# Antibody Fv design against a MaoC/PaaZ domain protein

The starting design is an antibody Fv set against strands and loops of a MaoC/PaaZ C-terminal domain-containing protein from Bacillaceae. All structures, and every gain, loss or tie described here, are computed rather than measured.

Target: MSPTSMISHRLIFSKQDIRDYAEVSGDFNPIHLSEKDAKRMGFKACLVHGMLVMGRIGAVCRAQLGIEAFIKDYDIRFQAPVYVESPYELELEMEGHELSFHLYSKAGSSVIKGKTKINTSRMEDHHEW

Starting design: VH: QVQLVQSGGGLVKPGGSLRLSCAASGFTFRRAGMSWIRQAPGKGLEWVSDIWSSSTFKEYADFVKGRLTISRDNVKNSMYLHMNSLRVEDTAVYYCARLPDYYYVWGQGTLVTVSA VL: EIVMTQSPGTLSLSPGETATLSCRASQMIYDDDIAWYQQRRGQAPRLLIYGASNRATDTPDRFRGSGSGTDFILTISRLEPEDFAVYYCQYNFGTTYTFGQGTKLEIK

Backbone model:
Amino acid sequence: MSPTSMISHRLIFSKQDIRDYAEVSGDFNPIHLSEKDAKRMGFKACLVHGMLVMGRIGAVCRAQLGIEAFIKDYDIRFQAPVYVESPYELELEMEGHELSFHLYSKAGSSVIKGKTKINTSRMEDHHEW
Amino acid sequence: QVQLVQSGGGLVKPGGSLRLSCAASGFTFRRAGMSWIRQAPGKGLEWVSDIWSSSTFKEYADFVKGRLTISRDNVKNSMYLHMNSLRVEDTAVYYCARLPDYYYVWGQGTLVTVSA
Amino acid sequence: EIVMTQSPGTLSLSPGETATLSCRASQMIYDDDIAWYQQRRGQAPRLLIYGASNRATDTPDRFRGSGSGTDFILTISRLEPEDFAVYYCQYNFGTTYTFGQGTKLEIK
């Protein structure tokens, strides 16, 4: 099940996260901010902005793997929407210069799968006193 | 075909402990979220607990927090409900179920009776 | 938190009649998130309808699911003796999976 290179991390995006991102990005599309509009368009709830999802994945990579990633080649598939206030499981796997990431729903369905090439940086683990 | 075969029920006294088991076949168990649902005699269905495919993430109904613990073994394709400090109101048929994308798949149920 | 409310609590009918069972969500939900289960006496629940209107493989065509938004209906035409059971609707999205309290369909 879990090679030593595989990491699992829970992700959830709050309504506040979405408001904050909308203000910073200027993307106020109602599909992200109005449940009524999202449902009228056929979605279960408000959608998280795709770039916010990717930003959060990057942040997890930095925190968990010590990567200052250069994303050189990008192969990503959004297989289902990421919903606001819903929990997901992110799985990360490093193989050489390649990072694989998978986002799963609670039921185990794949929501996002992708790979990217990265520059692995050395973690700093010593201090001058 | 998808099957969930349950075992481990029985009669226990209040304050006692029990472990329920659920053996899965016919699907990729390690990729599926799983659930326990109970039904007291003459009552409706009541959610108890969920466990994610990774075993890292678990949820519990408020009434069972601290007394019932869910776990899984992805090598044995099995899920468990560890029941401690049992009370008379825990008397129910306990069902294991595969969490839905669209619908639950149910086990046959296991009766737990808590009686002095 | 989504609450599913079924009505009526008990429905008394004769074989051959048509049953209409209601399930109301406390707020708008998607069809994909709703399922109907039949539970005969002494048995585990059995899936009948998923996604509000899709019959499970072994579900007879006299069972029909419909509705959207907050109001969902299970219709059982030409009732047969084995149809007299308890029926549950269920919502299965997010972190909360909730069942309606059930409708008992009993022989008149």

Numbering is sequential along each chain. Binder residues are marked VH or VL, and the rest belong to the target. VH Trp52 lies across Pro87, Tyr88, Glu89 and Lys106, while VH Asp50 and VH Glu59 form salt bridges with Lys106. VL Tyr30, VL Asp32, VL Asp33 and VL Phe93 gather around Lys44. Each trial is compared with the parent, the best design so far.

## 1. VH G33K + VL D32N

This pair is expected to reduce affinity. In the parent, VH Gly33 makes a backbone hydrogen bond with Ala107, and VL Asp32 rests against Lys44. The variant has no reliable pose, but lysine may crowd that backbone approach, and asparagine removes a favorable charge.

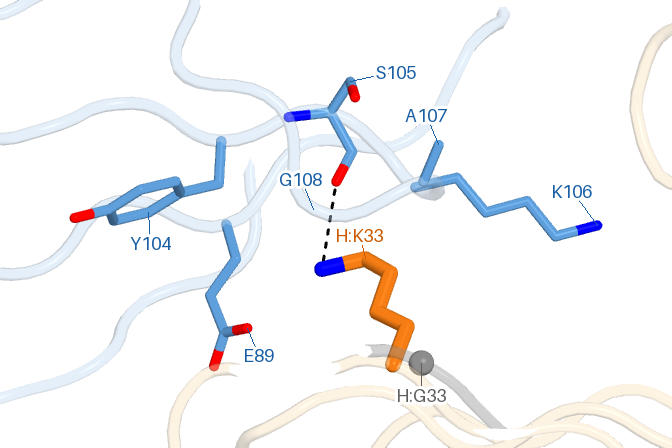
VH G33K near Lys106 and Ala107, with the old side chain gray, the new one orange and target residues blue. The close-ups each come from a single predicted structure, whose polar contacts are dashed; the text counts only contacts that most of the models share.

## 2. VH W52F + VL N92D

The score is essentially unchanged, so the parent stays. VH Phe52 covers the same residues as tryptophan, suggesting that the smaller ring suffices. VL position 92 makes no lasting contact in either form.

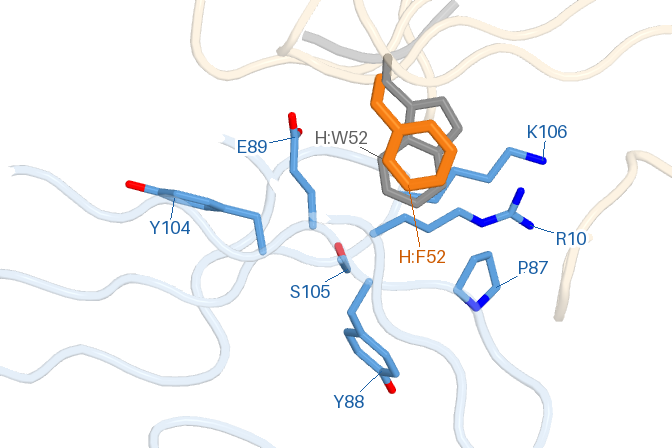
VH W52F beside Pro87, Tyr88, Glu89 and Lys106.

## 3. VH G33Y + VH S54A

The variant is inferior by the score and cannot be placed with confidence. Alanine lacks the hydroxyl through which VH Ser54 bonds to Glu89. Tyrosine, like lysine earlier, may be too bulky at VH 33.

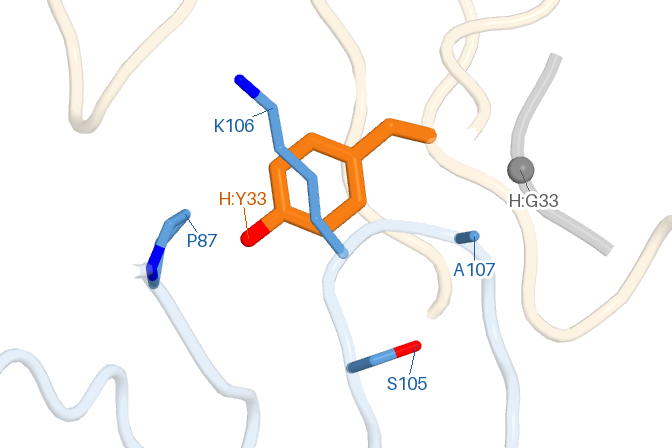
VH G33Y near Lys106 and Ala107.

## 4. VH W52F + VL Y30I

These replacements are expected to enhance affinity and are carried forward. VH Phe52 retains Pro87, Glu89 and Lys106. VL Ile30, in CDR-L1, only grazes Lys44, giving up tyrosine's packing and its hydrogen bonds to the Phe43 and Lys44 backbone. New contacts elsewhere also appear in trial 2, so they do not explain the gain.

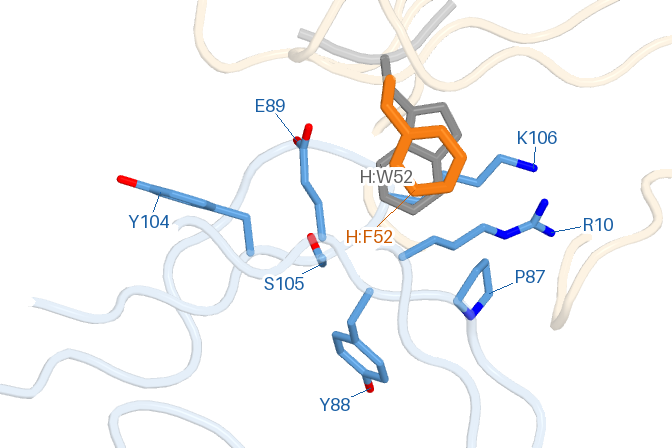
VH W52F with Pro87, Glu89 and Lys106.

## 5. VH R31N + VH E59D + VH Y102A

Affinity is expected to fall. VH Asn31, in CDR-H1, loses arginine's salt bridge to Glu91 and its contacts with Tyr104, a possible cause. VH Asp59 preserves the salt bridges to Arg10 and Lys106, and VH 102 has no regular target contact before or after.

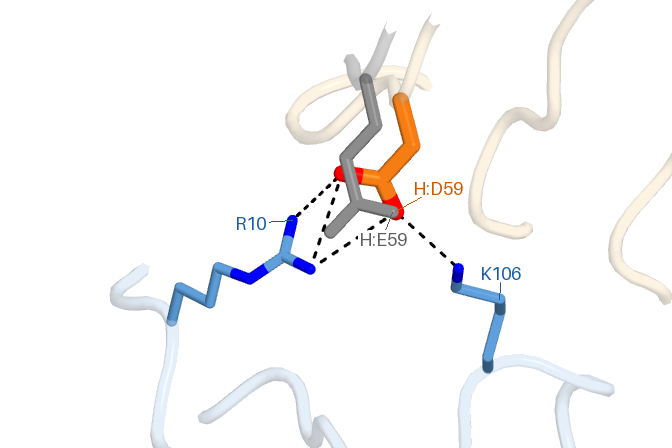
VH E59D with Arg10 and Lys106.

## 6. VH T56K + VH F57V + VH L99I

Superior by the score, this variant becomes the parent. In CDR-H2, VH Lys56 newly reaches Ser8, while VH Val57 keeps Arg10 and Glu89 but releases Ser8 and His9. VH Ile99 largely withdraws from Lys106 and Ala107.

VH Phe52 adds Ser105, VL Asn92 bonds to Lys106, VH Glu59 trades Lys106 for Pro87, and VH Gly33 loses its hydrogen bond. The benefit may lie in this overall resettling.

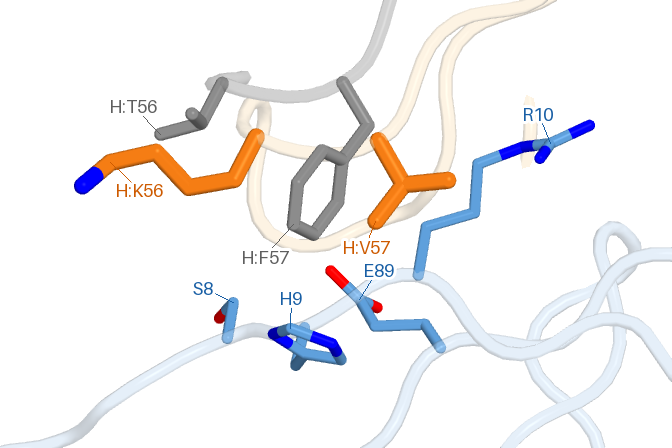
VH F57V and VH T56K beside Ser8, His9, Arg10 and Glu89.

## 7. VH D101M + VL F93Q

A large reduction in affinity is expected, and no dependable pose emerges. In the parent, VH Asp101 merely brushes Ala107, whereas VL Phe93, in CDR-L3, lies against Lys44, Ala45 and Tyr83. Polar glutamine is probably a poor substitute for that ring.

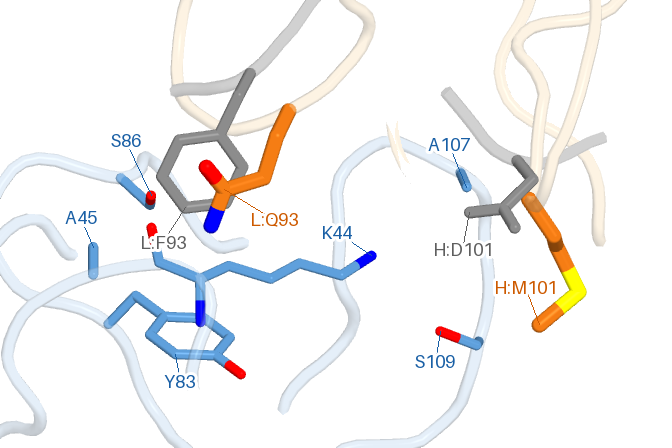
VL F93Q and VH D101M with Lys44, Tyr83, Ala107 and Ser109.

## 8. VH V57I + VH D101G + VL G94L

The result is far inferior by the score. VH Ile57 keeps valine's partners, and VH 101 and VL 94 still touch the target only lightly. VL Asn92 loses its bond to Lys106, but the contacts hardly explain so large a drop. Exchanging glycines may disturb both CDR3 loops.

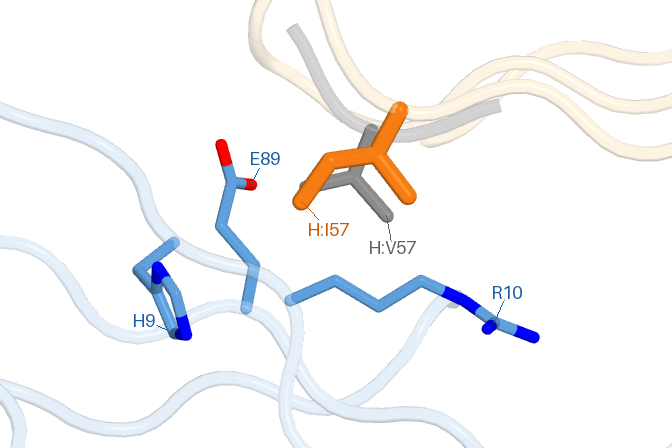
VH V57I beside His9, Arg10 and Glu89.

## 9. VH D101N + VL T95Y

Predicted affinity holds about level, and the parent is retained. VL Tyr95 keeps threonine's contact with Pro87, reaches Ile12 and hydrogen-bonds to Arg10. VH Asn101 skims Ala107 as aspartate does. The added contacts bring no net advantage.

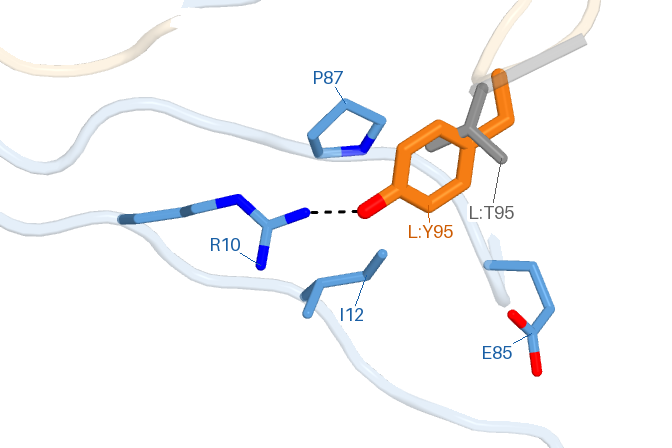
VL T95Y with Arg10, Ile12 and Pro87.

## 10. VH R31K + VL I29L

Although conservative, this pair is expected to reduce affinity sharply, and the pose becomes uncertain. In this parent, VH Arg31 only skirts Ala107 and Gly108, and VL Ile29 makes no persistent contact. Direct contacts therefore offer little explanation, though leucine might reshape CDR-L1.

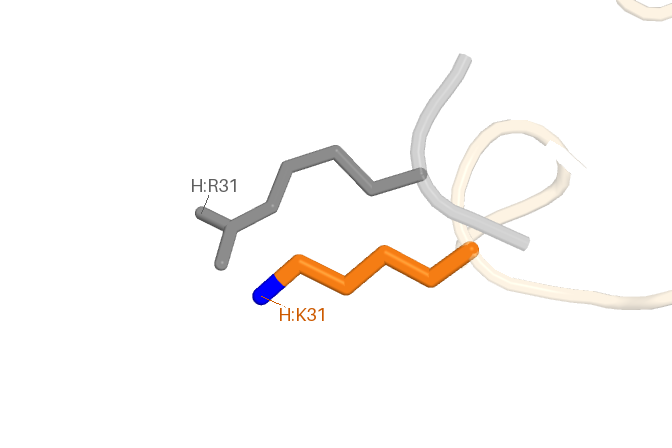
VH R31K, with no target residue close enough to draw.

## 11. VH F52Y + VL T95L

By the score, this variant is inferior. VH Tyr52 keeps Glu89 and Lys106 but leaves Pro87, Tyr88 and Ser105, perhaps because its hydroxyl displaces the ring. VL Leu95 stays on Pro87 and adds a backbone hydrogen bond to Lys106, while VL Asn92 loses its own bond there.

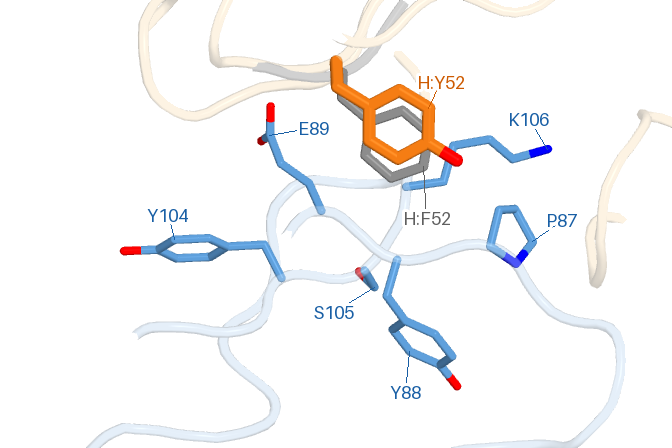
VH F52Y near Pro87, Tyr88, Glu89 and Lys106.

## 12. VH R31K + VH P100G

Enhanced affinity is expected, and both replacements are kept. Each position remains at the fringe of the interface near Ala107. However, VH Gly33 regains its bond to Ala107, VH Ile99 meets Lys106, and VH Asp101 bonds to Ser109, although VL Asn92 releases Lys106. Glycine may let CDR-H3 settle closer. Since VH Lys31 is tolerated here, VL I29L is the likelier liability in trial 10.

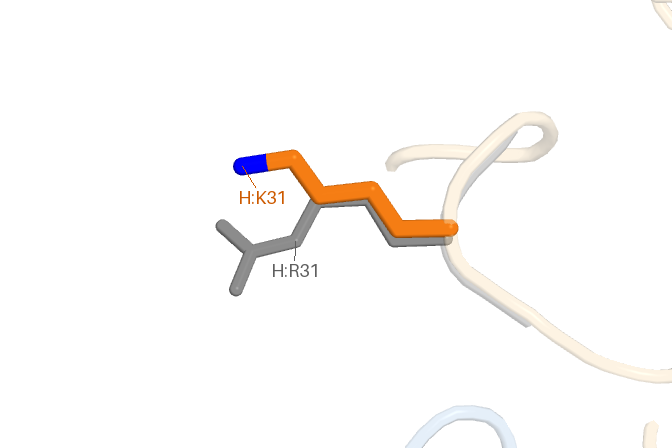
VH R31K, with no target residue within drawing range.

## 13. VL D31S + VL T96R

The pair is superior by the score and is adopted. VL 31 has no stable target contact either way, and VL Arg96 loses threonine's faint touch on Lys106. The contacts leave the gain unexplained.

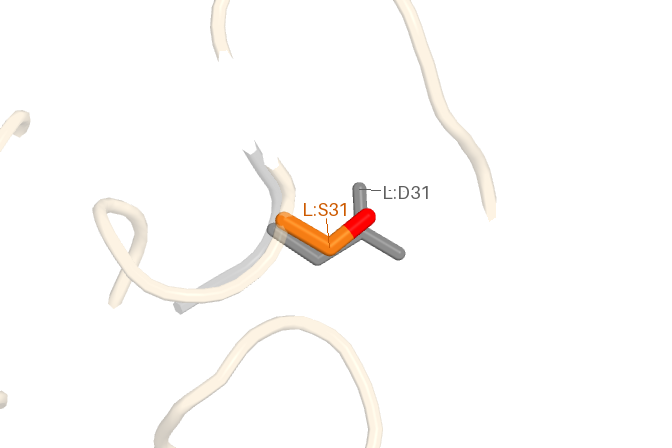
VL D31S, with no target residue near enough to show.

## 14. VH R30S + VL F93Q

Expected affinity drops steeply. VH 30 stays out of steady contact, but VL Gln93 abandons Lys44 and Tyr83 and only grazes Lys106. VL Met28 also loses Lys39. Together with trial 7, this suggests that the ring anchors VL, although neither trial isolates it.

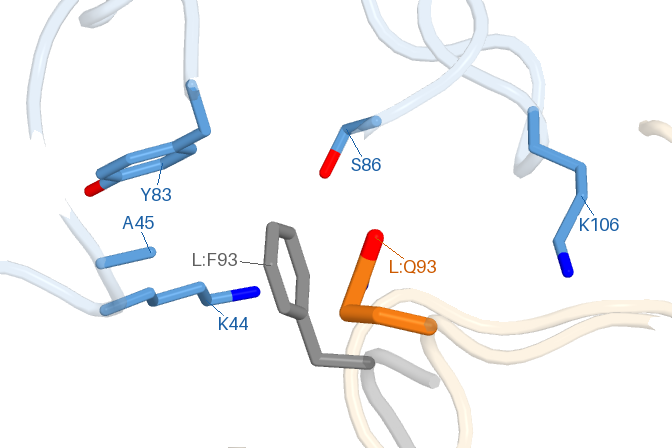
VL F93Q near Lys44, Tyr83 and Lys106.

## The final design and what the target favors

The best design comes from trial 13. It is far superior to the start by the score, and its interface is confidently predicted. It carries VH R31K + W52F + T56K + F57V + L99I + P100G and VL Y30I + D31S + T96R.

Final design: VH: QVQLVQSGGGLVKPGGSLRLSCAASGFTFRKAGMSWIRQAPGKGLEWVSDIFSSSKVKEYADFVKGRLTISRDNVKNSMYLHMNSLRVEDTAVYYCARIGDYYYVWGQGTLVTVSA VL: EIVMTQSPGTLSLSPGETATLSCRASQMIISDDIAWYQQRRGQAPRLLIYGASNRATDTPDRFRGSGSGTDFILTISRLEPEDFAVYYCQYNFGTRYTFGQGTKLEIK

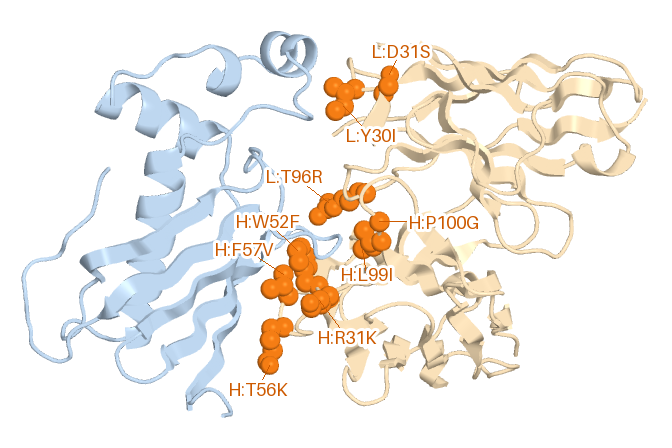
The final complex, with the target pale blue, the binder pale orange and side chains that differ from the start as orange spheres.

The predictions favor phenylalanine at VH 52, spanning Pro87 to Glu89, Ser105 and Lys106, and at VL 93, against Lys44 and Tyr83. Acidic side chains complement the basic surface, pairing VH Asp50 with Lys106, VH Glu59 with Arg10 and VL Asp33 with Lys44. Small hydroxyls at VH 53 and 54 bond to Glu89, while aliphatic side chains suit VH 57, VH 99 and VL 30. Glycines at VH 33 and VL 94 accommodate backbone bonds to Ala107 and Lys106.

Though each is tested only alongside other replacements, the predictions argue against bulk at VH 33 or VL 94, tyrosine at VH 52, glutamine at VL 93 and leucine at VL 29.